Recognizing the strand surface of CheW with a helical minibinder

A surface that interleaves hydrocarbon with charge poses a difficult problem for a binder, because covering the nonpolar patches can strip water from the ionic groups beside them. This site on the Vibrio chemotaxis protein CheW was such a surface, formed mainly by strands, with contributions from loops and a helix. The structures and binding effects described here came from computation and are not experimental observations.

The target sequence: MKLSGLRIEPTDKSTVVESEKYLEFKVDGKLFAYNINKVAEIMEFPEIESIPLSPEFLLGAINLRGNVIPIIDLAICLNRESNPVTAKTCVVISDVDYQGTVYKIGNKVDIVTRVMDIETGQIDQAPDLAGQLDHRVLVGVAKLDNRLLSILNVDKLMTYAQLAWLKESQFSDEQHLAQ

The starting 94-residue binder: QKRRREKVEELLKEAAKKLQNGDDDDFDEVFEEYFEYFQEEFGEGEDDEDIKDLFRLFLRQLFIYLKNSGDDSEIKIIFDDLIKNFFFLLELLQ

Backbone model:
Amino acid sequence: MKLSGLRIEPTDKSTVVESEKYLEFKVDGKLFAYNINKVAEIMEFPEIESIPLSPEFLLGAINLRGNVIPIIDLAICLNRESNPVTAKTCVVISDVDYQGTVYKIGNKVDIVTRVMDIETGQIDQAPDLAGQLDHRVLVGVAKLDNRLLSILNVDKLMTYAQLAWLKESQFSDEQHLAQ
Amino acid sequence: QKRRREKVEELLKEAAKKLQNGDDDDFDEVFEEYFEYFQEEFGEGEDDEDIKDLFRLFLRQLFIYLKNSGDDSEIKIIFDDLIKNFFFLLELLQ
């Protein structure tokens, strides 16, 4: 279903949602996407304070209107090269569901390129790997005209250990208190 | 360019007032009306659907914050931040 000019019909079970909106962005020369329902805010990459002895995936944190939001290096989370910050570098603040609680986590991306509809049928699922389906960060790959787009599961990008580390560190306690 | 930005800021301030005042409980109606006005200022882009979806994301965030905020100074800060983010992203999409 396309959102342009049309309303989503609530509770109409005869209506099939054929498409959803995605935020497309680049990390290390490759195209990725988040479902836009997981995107809370997109901003220019800010000056951030590094955290001493923090894991490599954690660039630091920002205070966004009273909420401490950790900024992660999505390239490192994806096992890719981390690029320097430029004028086009963005932070995509996403809603991550962890153990029934939603946390806002900022993702450094090299550039945001577009917002678009992707039909569910255009998404090829990731290959099944010998019974290790529970460790997937990849929802699937969309083959669009002249490009391939890797669709990521925002809730699975970080390991349980990484999320537990963030929860027990400075940002999670302050984020809970700000609520 | 600068003149167009100022016009869009005025439109977005009017939309925010309408969302805040409760004259129109339907977010979709405010969005469609004010995207139409925005489109009159920028309406020849090849990326109109991408820009429409960015505009919707911006207004939805503004609407959520307006419903949850009771402090006028907090509202102004949120509005200024979201406007800055919107124009930053609008430039990237061009």

The binder's third helix lay against target Lys21, Ala40 and Val115, while its fourth ran past target Arg65, the strand from Glu41 to Glu44, and Lys88. Each candidate was compared with the reference, the best design up to that point. Substitutions always refer to the binder.

The first candidate changed leucine 57 to phenylalanine. The leucine, on the third helix, only grazed target Ile36, Val39 and Ile42. This substitution was predicted to strengthen binding, and the candidate became the reference. Phe57 settled against the same residues, probably because its larger ring filled nonpolar space that leucine had left open. Binder Arg56 also came close to the like charge of target Lys21.

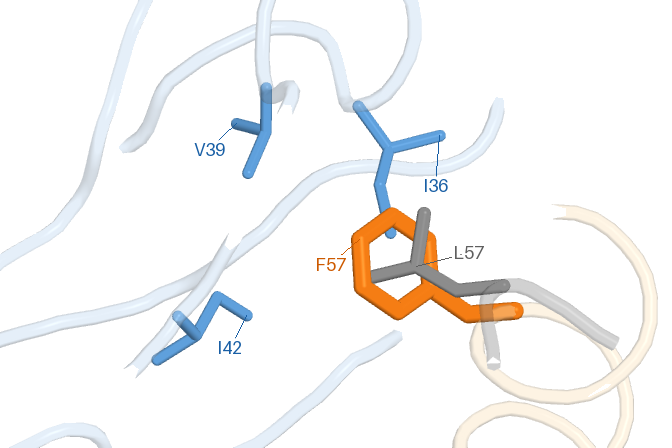
Leucine 57 to phenylalanine beside target Ile36, Val39 and Ile42, with the old side chain gray, the new one orange and target residues blue. The close-ups each come from a single predicted structure, whose polar contacts are dashed; the text goes by what most predictions agree on, which may be fewer bonds.

The next candidate combined aspartate 50 to phenylalanine, isoleucine 77 to valine, isoleucine 78 to valine and aspartate 81 to glutamate. Asp50 brushed target Arg114 and Val115, the isoleucines rested on target Arg65, and Asp81 formed a salt bridge with it. Predicted binding weakened sharply, and no reliable pose emerged. Shorter hydrocarbons and a longer acid may have disturbed the fit around Arg65, although no single substitution could be blamed.

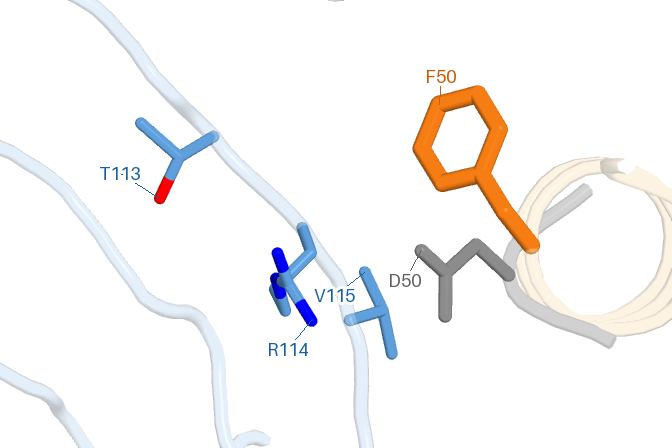
Aspartate 50 to phenylalanine, overlaid on the earlier pose near target Thr113, Arg114 and Val115.

On the fourth helix, phenylalanine 88 to valine was tried alone, replacing a ring that lay against target Met43, Glu44 and Cys90. The change was predicted to weaken binding greatly, leaving the binder's placement uncertain. Valine was probably too small to cover this patch.

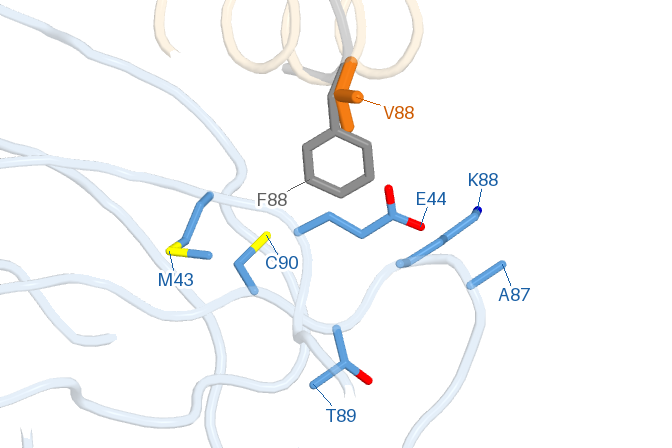
Phenylalanine 88 to valine, overlaid on the earlier pose near target Met43, Glu44 and Cys90.

Leucine 82 to arginine altered a residue that leaned on target Glu41. Binding was predicted to be much weaker, with no dependable geometry. Although arginine might have paired with the glutamate, it would also have brought a long, positively charged side chain near target Arg65, which may have outweighed any gain.

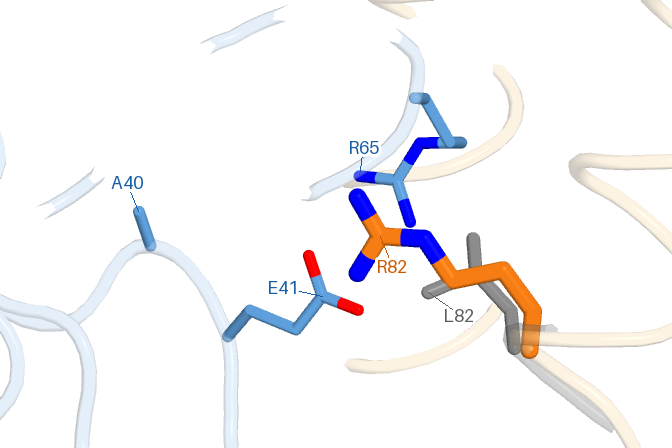
Leucine 82 to arginine, with target Ala40, Glu41 and Arg65.

Another candidate carried leucine 92 to lysine, where the leucine lay along target Lys88. A large predicted weakening followed, and the complex could not be placed with confidence. The stem of a lysine offers a hydrocarbon surface, and the substitution probably traded that contact for repulsion between positive charges.

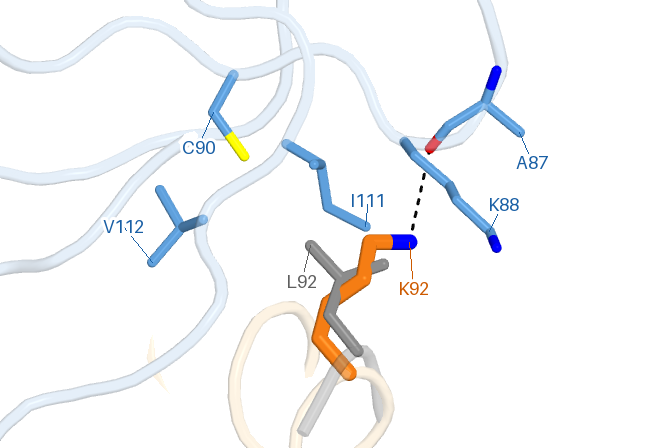
Leucine 92 to lysine, with target Lys88, Cys90, Ile111 and Val112.

Aspartate 50 to leucine, aspartate 53 to asparagine, leucine 82 to methionine and leucine 92 to asparagine came together. Asp50 skimmed target Arg114 and Val115, while Asp53 paired with Lys21, touched Val115 and sat near the like-charged Asp117. The leucines met target Glu41 and Lys88. The set was predicted to weaken binding severely and gave no trustworthy pose. Lost charge on one helix and altered packing on the other were both possible causes.

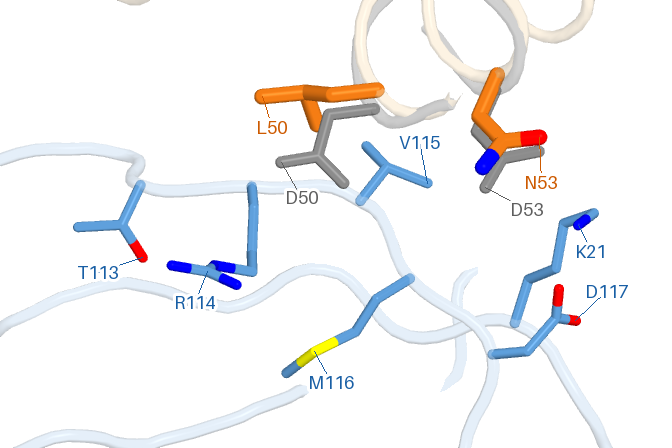
Aspartate 53 to asparagine and aspartate 50 to leucine, overlaid on the earlier pose near target Lys21, Arg114, Val115 and Asp117.

The following candidate joined aspartate 53 to glutamate, glutamine 61 to phenylalanine, leucine 89 to aspartate and leucine 93 to tryptophan. Asp53 paired with target Lys21, Gln61 hydrogen-bonded to the backbone of Ala40, Leu89 contacted Ile42 and Val112, and Leu93 touched Thr113. Predicted binding fell steeply, and the arrangement was unresolved. A lost hydrogen bond, an acid on a nonpolar patch or a bulky indole could each have contributed.

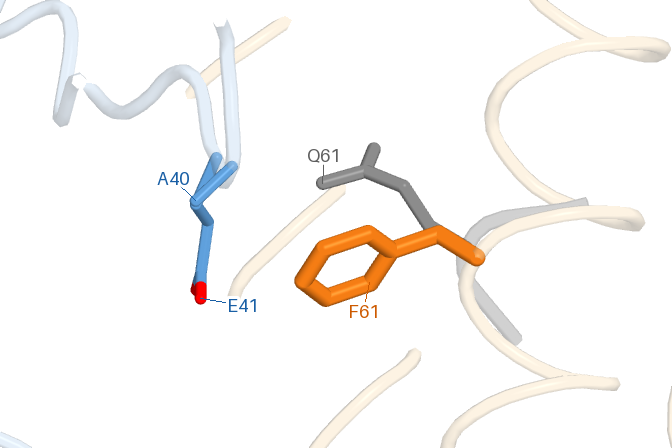
Glutamine 61 to phenylalanine, overlaid on the earlier pose near target Ala40 and Glu41.

Aspartate 53 to glutamate was then examined alone, at the position between target Lys21, Val115 and Asp117. It was predicted to strengthen binding and joined Phe57 in the reference. Glu53 kept the salt bridge and the Val115 contact, added packing against Lys21, and remained near Asp117. The extra methylene may have allowed a closer fit, and glutamate generally suits a helix better than aspartate does.

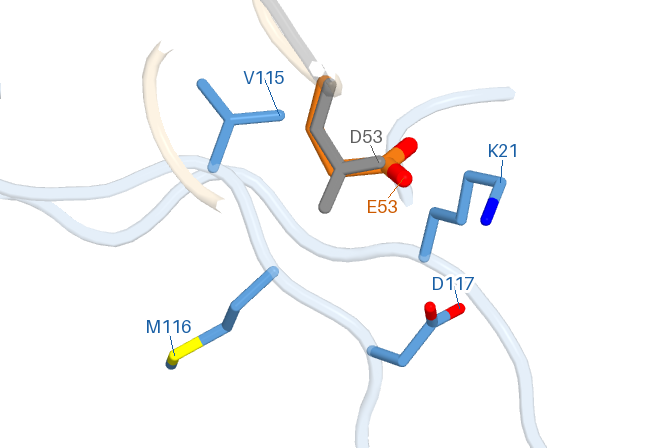
Aspartate 53 to glutamate, with target Lys21, Val115, Met116 and Asp117.

Glutamate 49 to leucine was grouped with leucine 82 to phenylalanine, phenylalanine 88 to leucine and leucine 89 to arginine. Glu49 just reached target Val115, Leu82 met Glu41, Phe88 covered the Met43 patch, and Leu89 lay on Ile42 and Val112. Much weaker binding was predicted, without a settled pose. Removing the ring at 88 and introducing charge at 89 were plausible causes that this candidate could not separate.

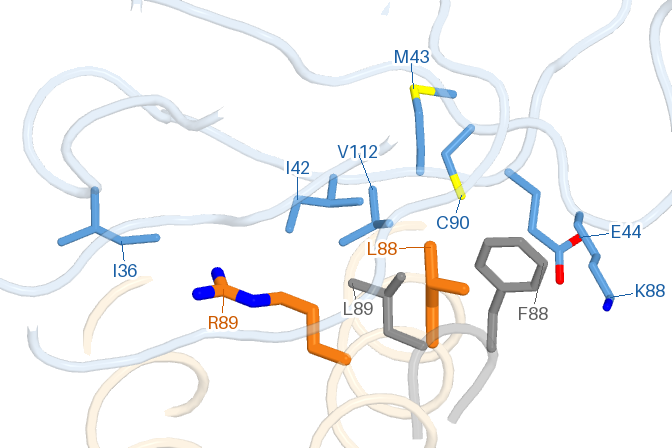
Phenylalanine 88 to leucine and leucine 89 to arginine, with target Ile42, Met43, Cys90 and Val112.

A further candidate made the substitutions aspartate 50 to lysine, phenylalanine 57 to isoleucine, tyrosine 65 to phenylalanine and phenylalanine 88 to tyrosine. In this reference, Asp50 formed a salt bridge with target Arg114 and Tyr65 hydrogen-bonded to target Glu41, while the phenylalanines covered the Ile36 and Met43 patches. The combination was predicted to weaken binding markedly and yielded no credible complex. It reversed a paired charge, removed a hydrogen-bonding group and altered both rings, so the cause remained open.

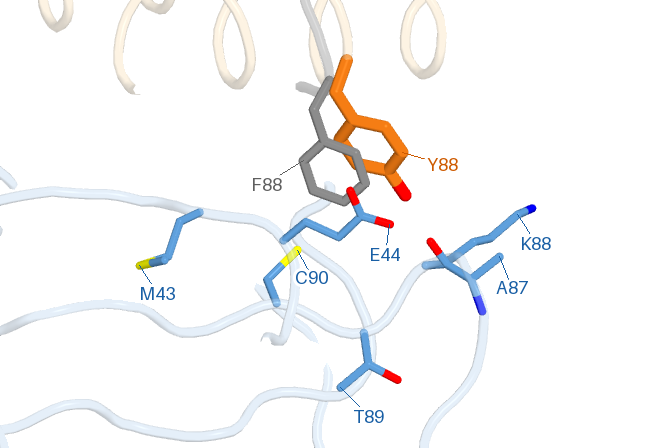
Phenylalanine 88 to tyrosine, overlaid on the earlier pose near target Met43, Glu44 and Cys90.

Phenylalanine 88 to methionine returned to the contact with target Met43, Glu44 and Cys90. Binding was predicted to weaken substantially, and the pose was unreliable. Methionine is fairly large and nonpolar, so this result, together with that for valine, suggested a need for the broad, rigid shape of the ring.

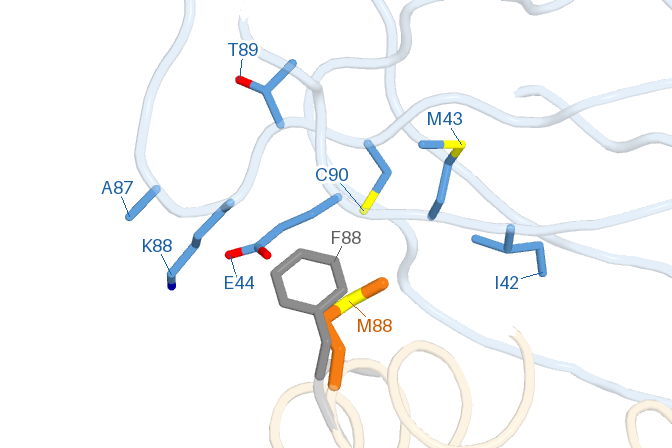
Phenylalanine 88 to methionine, with target Ile42, Met43, Glu44 and Cys90.

Aspartate 50 to glutamate lengthened the acid that lay against target Arg114 and paired with it. Predicted binding was essentially unchanged, and the reference kept its aspartate. Glu50 retained the salt bridge without the packing, suggesting that the flexible arginine could accommodate either length.

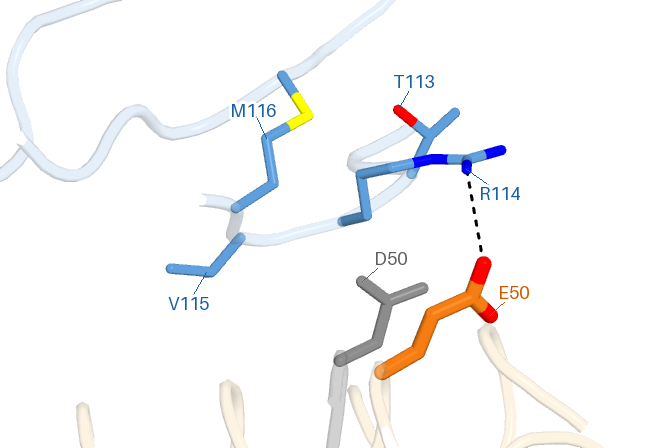
Aspartate 50 to glutamate, with target Thr113, Arg114, Val115 and Met116.

Leucine 89 to glutamate replaced the side chain resting on target Ile42 and Val112. This was predicted to weaken binding drastically, with no well-defined complex. A carboxylate there would probably lose water without finding a partner, a penalty that could also have affected the earlier aspartate and arginine at this position.

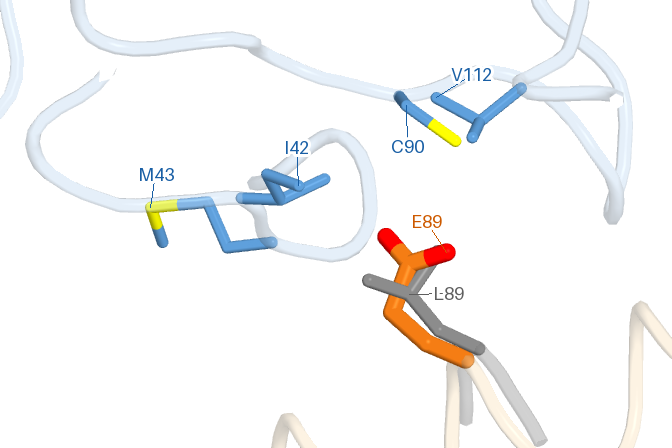
Leucine 89 to glutamate, overlaid on the earlier pose near target Ile42, Met43, Cys90 and Val112.

On the third helix, glutamate 49 to aspartate, aspartate 50 to alanine, arginine 56 to lysine and phenylalanine 57 to tyrosine were combined. Glu49 grazed target Val115, Asp50 paired with Arg114, Arg56 pressed against Lys21, and Phe57 covered Ile36, Val39 and Ile42. The prediction was for far weaker binding and an uncertain placement. The missing salt bridge or a hydroxyl among hydrocarbons may have been responsible, and lysine would not have relieved the repulsion from Lys21.

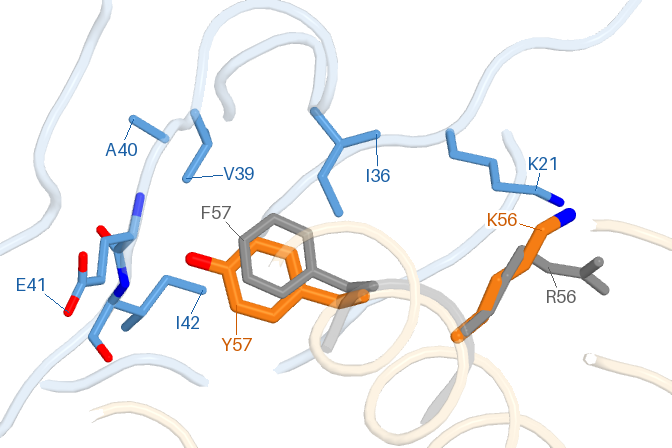
Phenylalanine 57 to tyrosine and arginine 56 to lysine, overlaid on the earlier pose near target Lys21, Ile36, Val39 and Ile42.

Glutamate 53 to arginine accompanied leucine 54 to valine, aspartate 81 to glutamate and leucine 92 to serine. Glu53 and Asp81 paired with target Lys21 and Arg65 respectively, Leu54 lightly touched Val115, and Leu92 lay on Lys88. Together they were predicted to weaken binding considerably, and no convincing pose was found. Another positive charge facing Lys21 and the loss of hydrocarbon at 92 were likely contributors, though neither was isolated.

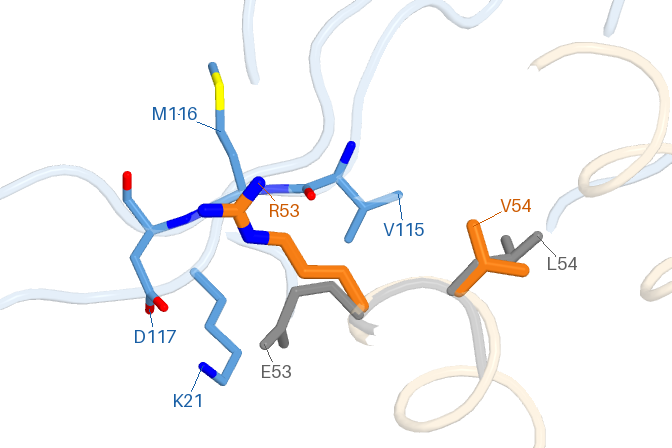
Glutamate 53 to arginine and leucine 54 to valine, overlaid on the earlier pose near target Lys21, Val115 and Asp117.

Leucine 82 to histidine revisited the contact with target Glu41. It made no appreciable difference to predicted binding and was not retained. His82 only lightly touched target Glu41 and Arg65. Close packing here thus seemed dispensable, and histidine, compact and mostly uncharged, probably avoided the difficulty that arginine had met.

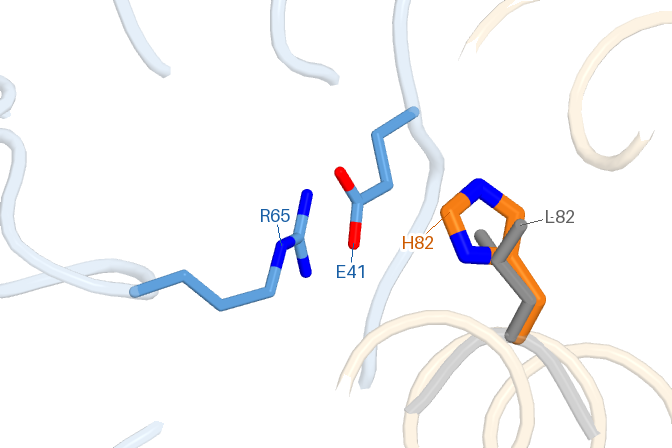
Leucine 82 to histidine, with target Glu41 and Arg65.

Another set comprised glutamate 53 to asparagine, arginine 56 to glutamate, tyrosine 65 to glutamine and serine 69 to alanine. Glu53 paired with target Lys21 but lay near Asp117, Arg56 faced the like charge of Lys21, Tyr65 hydrogen-bonded to Glu41, and Ser69, in a loop, made no lasting contact. This candidate was predicted to strengthen binding and became the reference.

Glu56 took over the salt bridge to target Lys21, while Asn53 kept the packing on Lys21 and Val115 and hydrogen-bonded to the Val115 backbone. Gln65 hydrogen-bonded to both target Glu41 and Arg65, and Ala69 stayed clear of the target. The unchanged Glu49 now engaged target Arg114, Met116 and the Asp117 backbone. Moving the acid from 53 to 56 plausibly relieved repulsion at both positions, whereas the earlier candidate with Asn53 had left Lys21 without an acidic partner. No substitution could be credited individually.

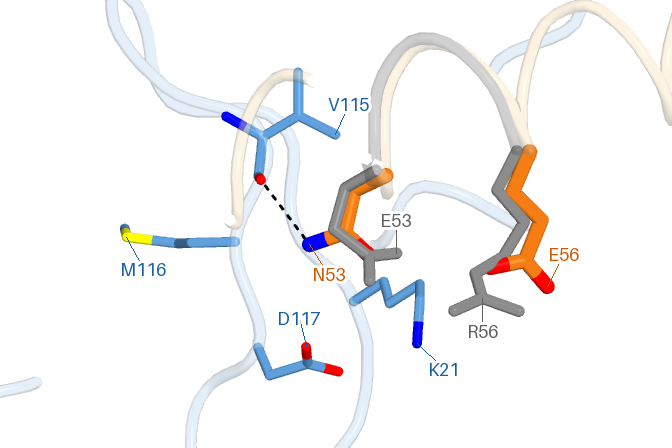
Glutamate 53 to asparagine and arginine 56 to glutamate, with target Lys21, Val115, Met116 and Asp117.

That candidate was the best overall, carrying Asn53, Glu56, Phe57, Gln65 and Ala69. It had a confidently modelled interface and was predicted to bind far more strongly than the starting design.

The final sequence: QKRRREKVEELLKEAAKKLQNGDDDDFDEVFEEYFEYFQEEFGEGEDDEDIKNLFEFFLRQLFIQLKNAGDDSEIKIIFDDLIKNFFFLLELLQ

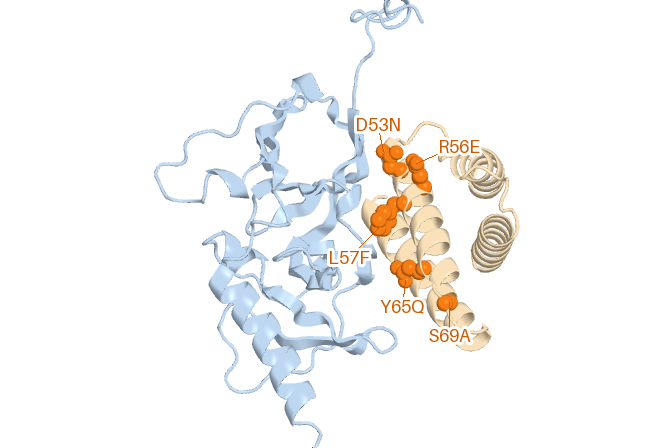
The final complex, with the target pale blue, the binder pale orange and side chains that differ from the start as orange spheres.

The predictions favored a nonpolar core of binder Phe57 against target Ile36, Val39 and Ile42, Phe88 against Met43 and Cys90, Leu89 against Ile42 and Val112, and Leu92 along Lys88. Around it, the favored design placed acids at 49 and 50 for target Arg114, at 56 for Lys21, and at 81 for Arg65, which binder Ile77 and Ile78 also contacted. Neutral amides at 53, 65 and 85 supplied hydrogen bonds to the target's Val115 backbone, Glu41 and Arg65. Position 50 accepted either acid, and position 82 accepted leucine or histidine. The predictions argued against giving up the ring at 88, putting charge on the hydrocarbon patch opposite 89, or placing positive side chains near the target's lysines and arginines, particularly at binder positions 82 and 92.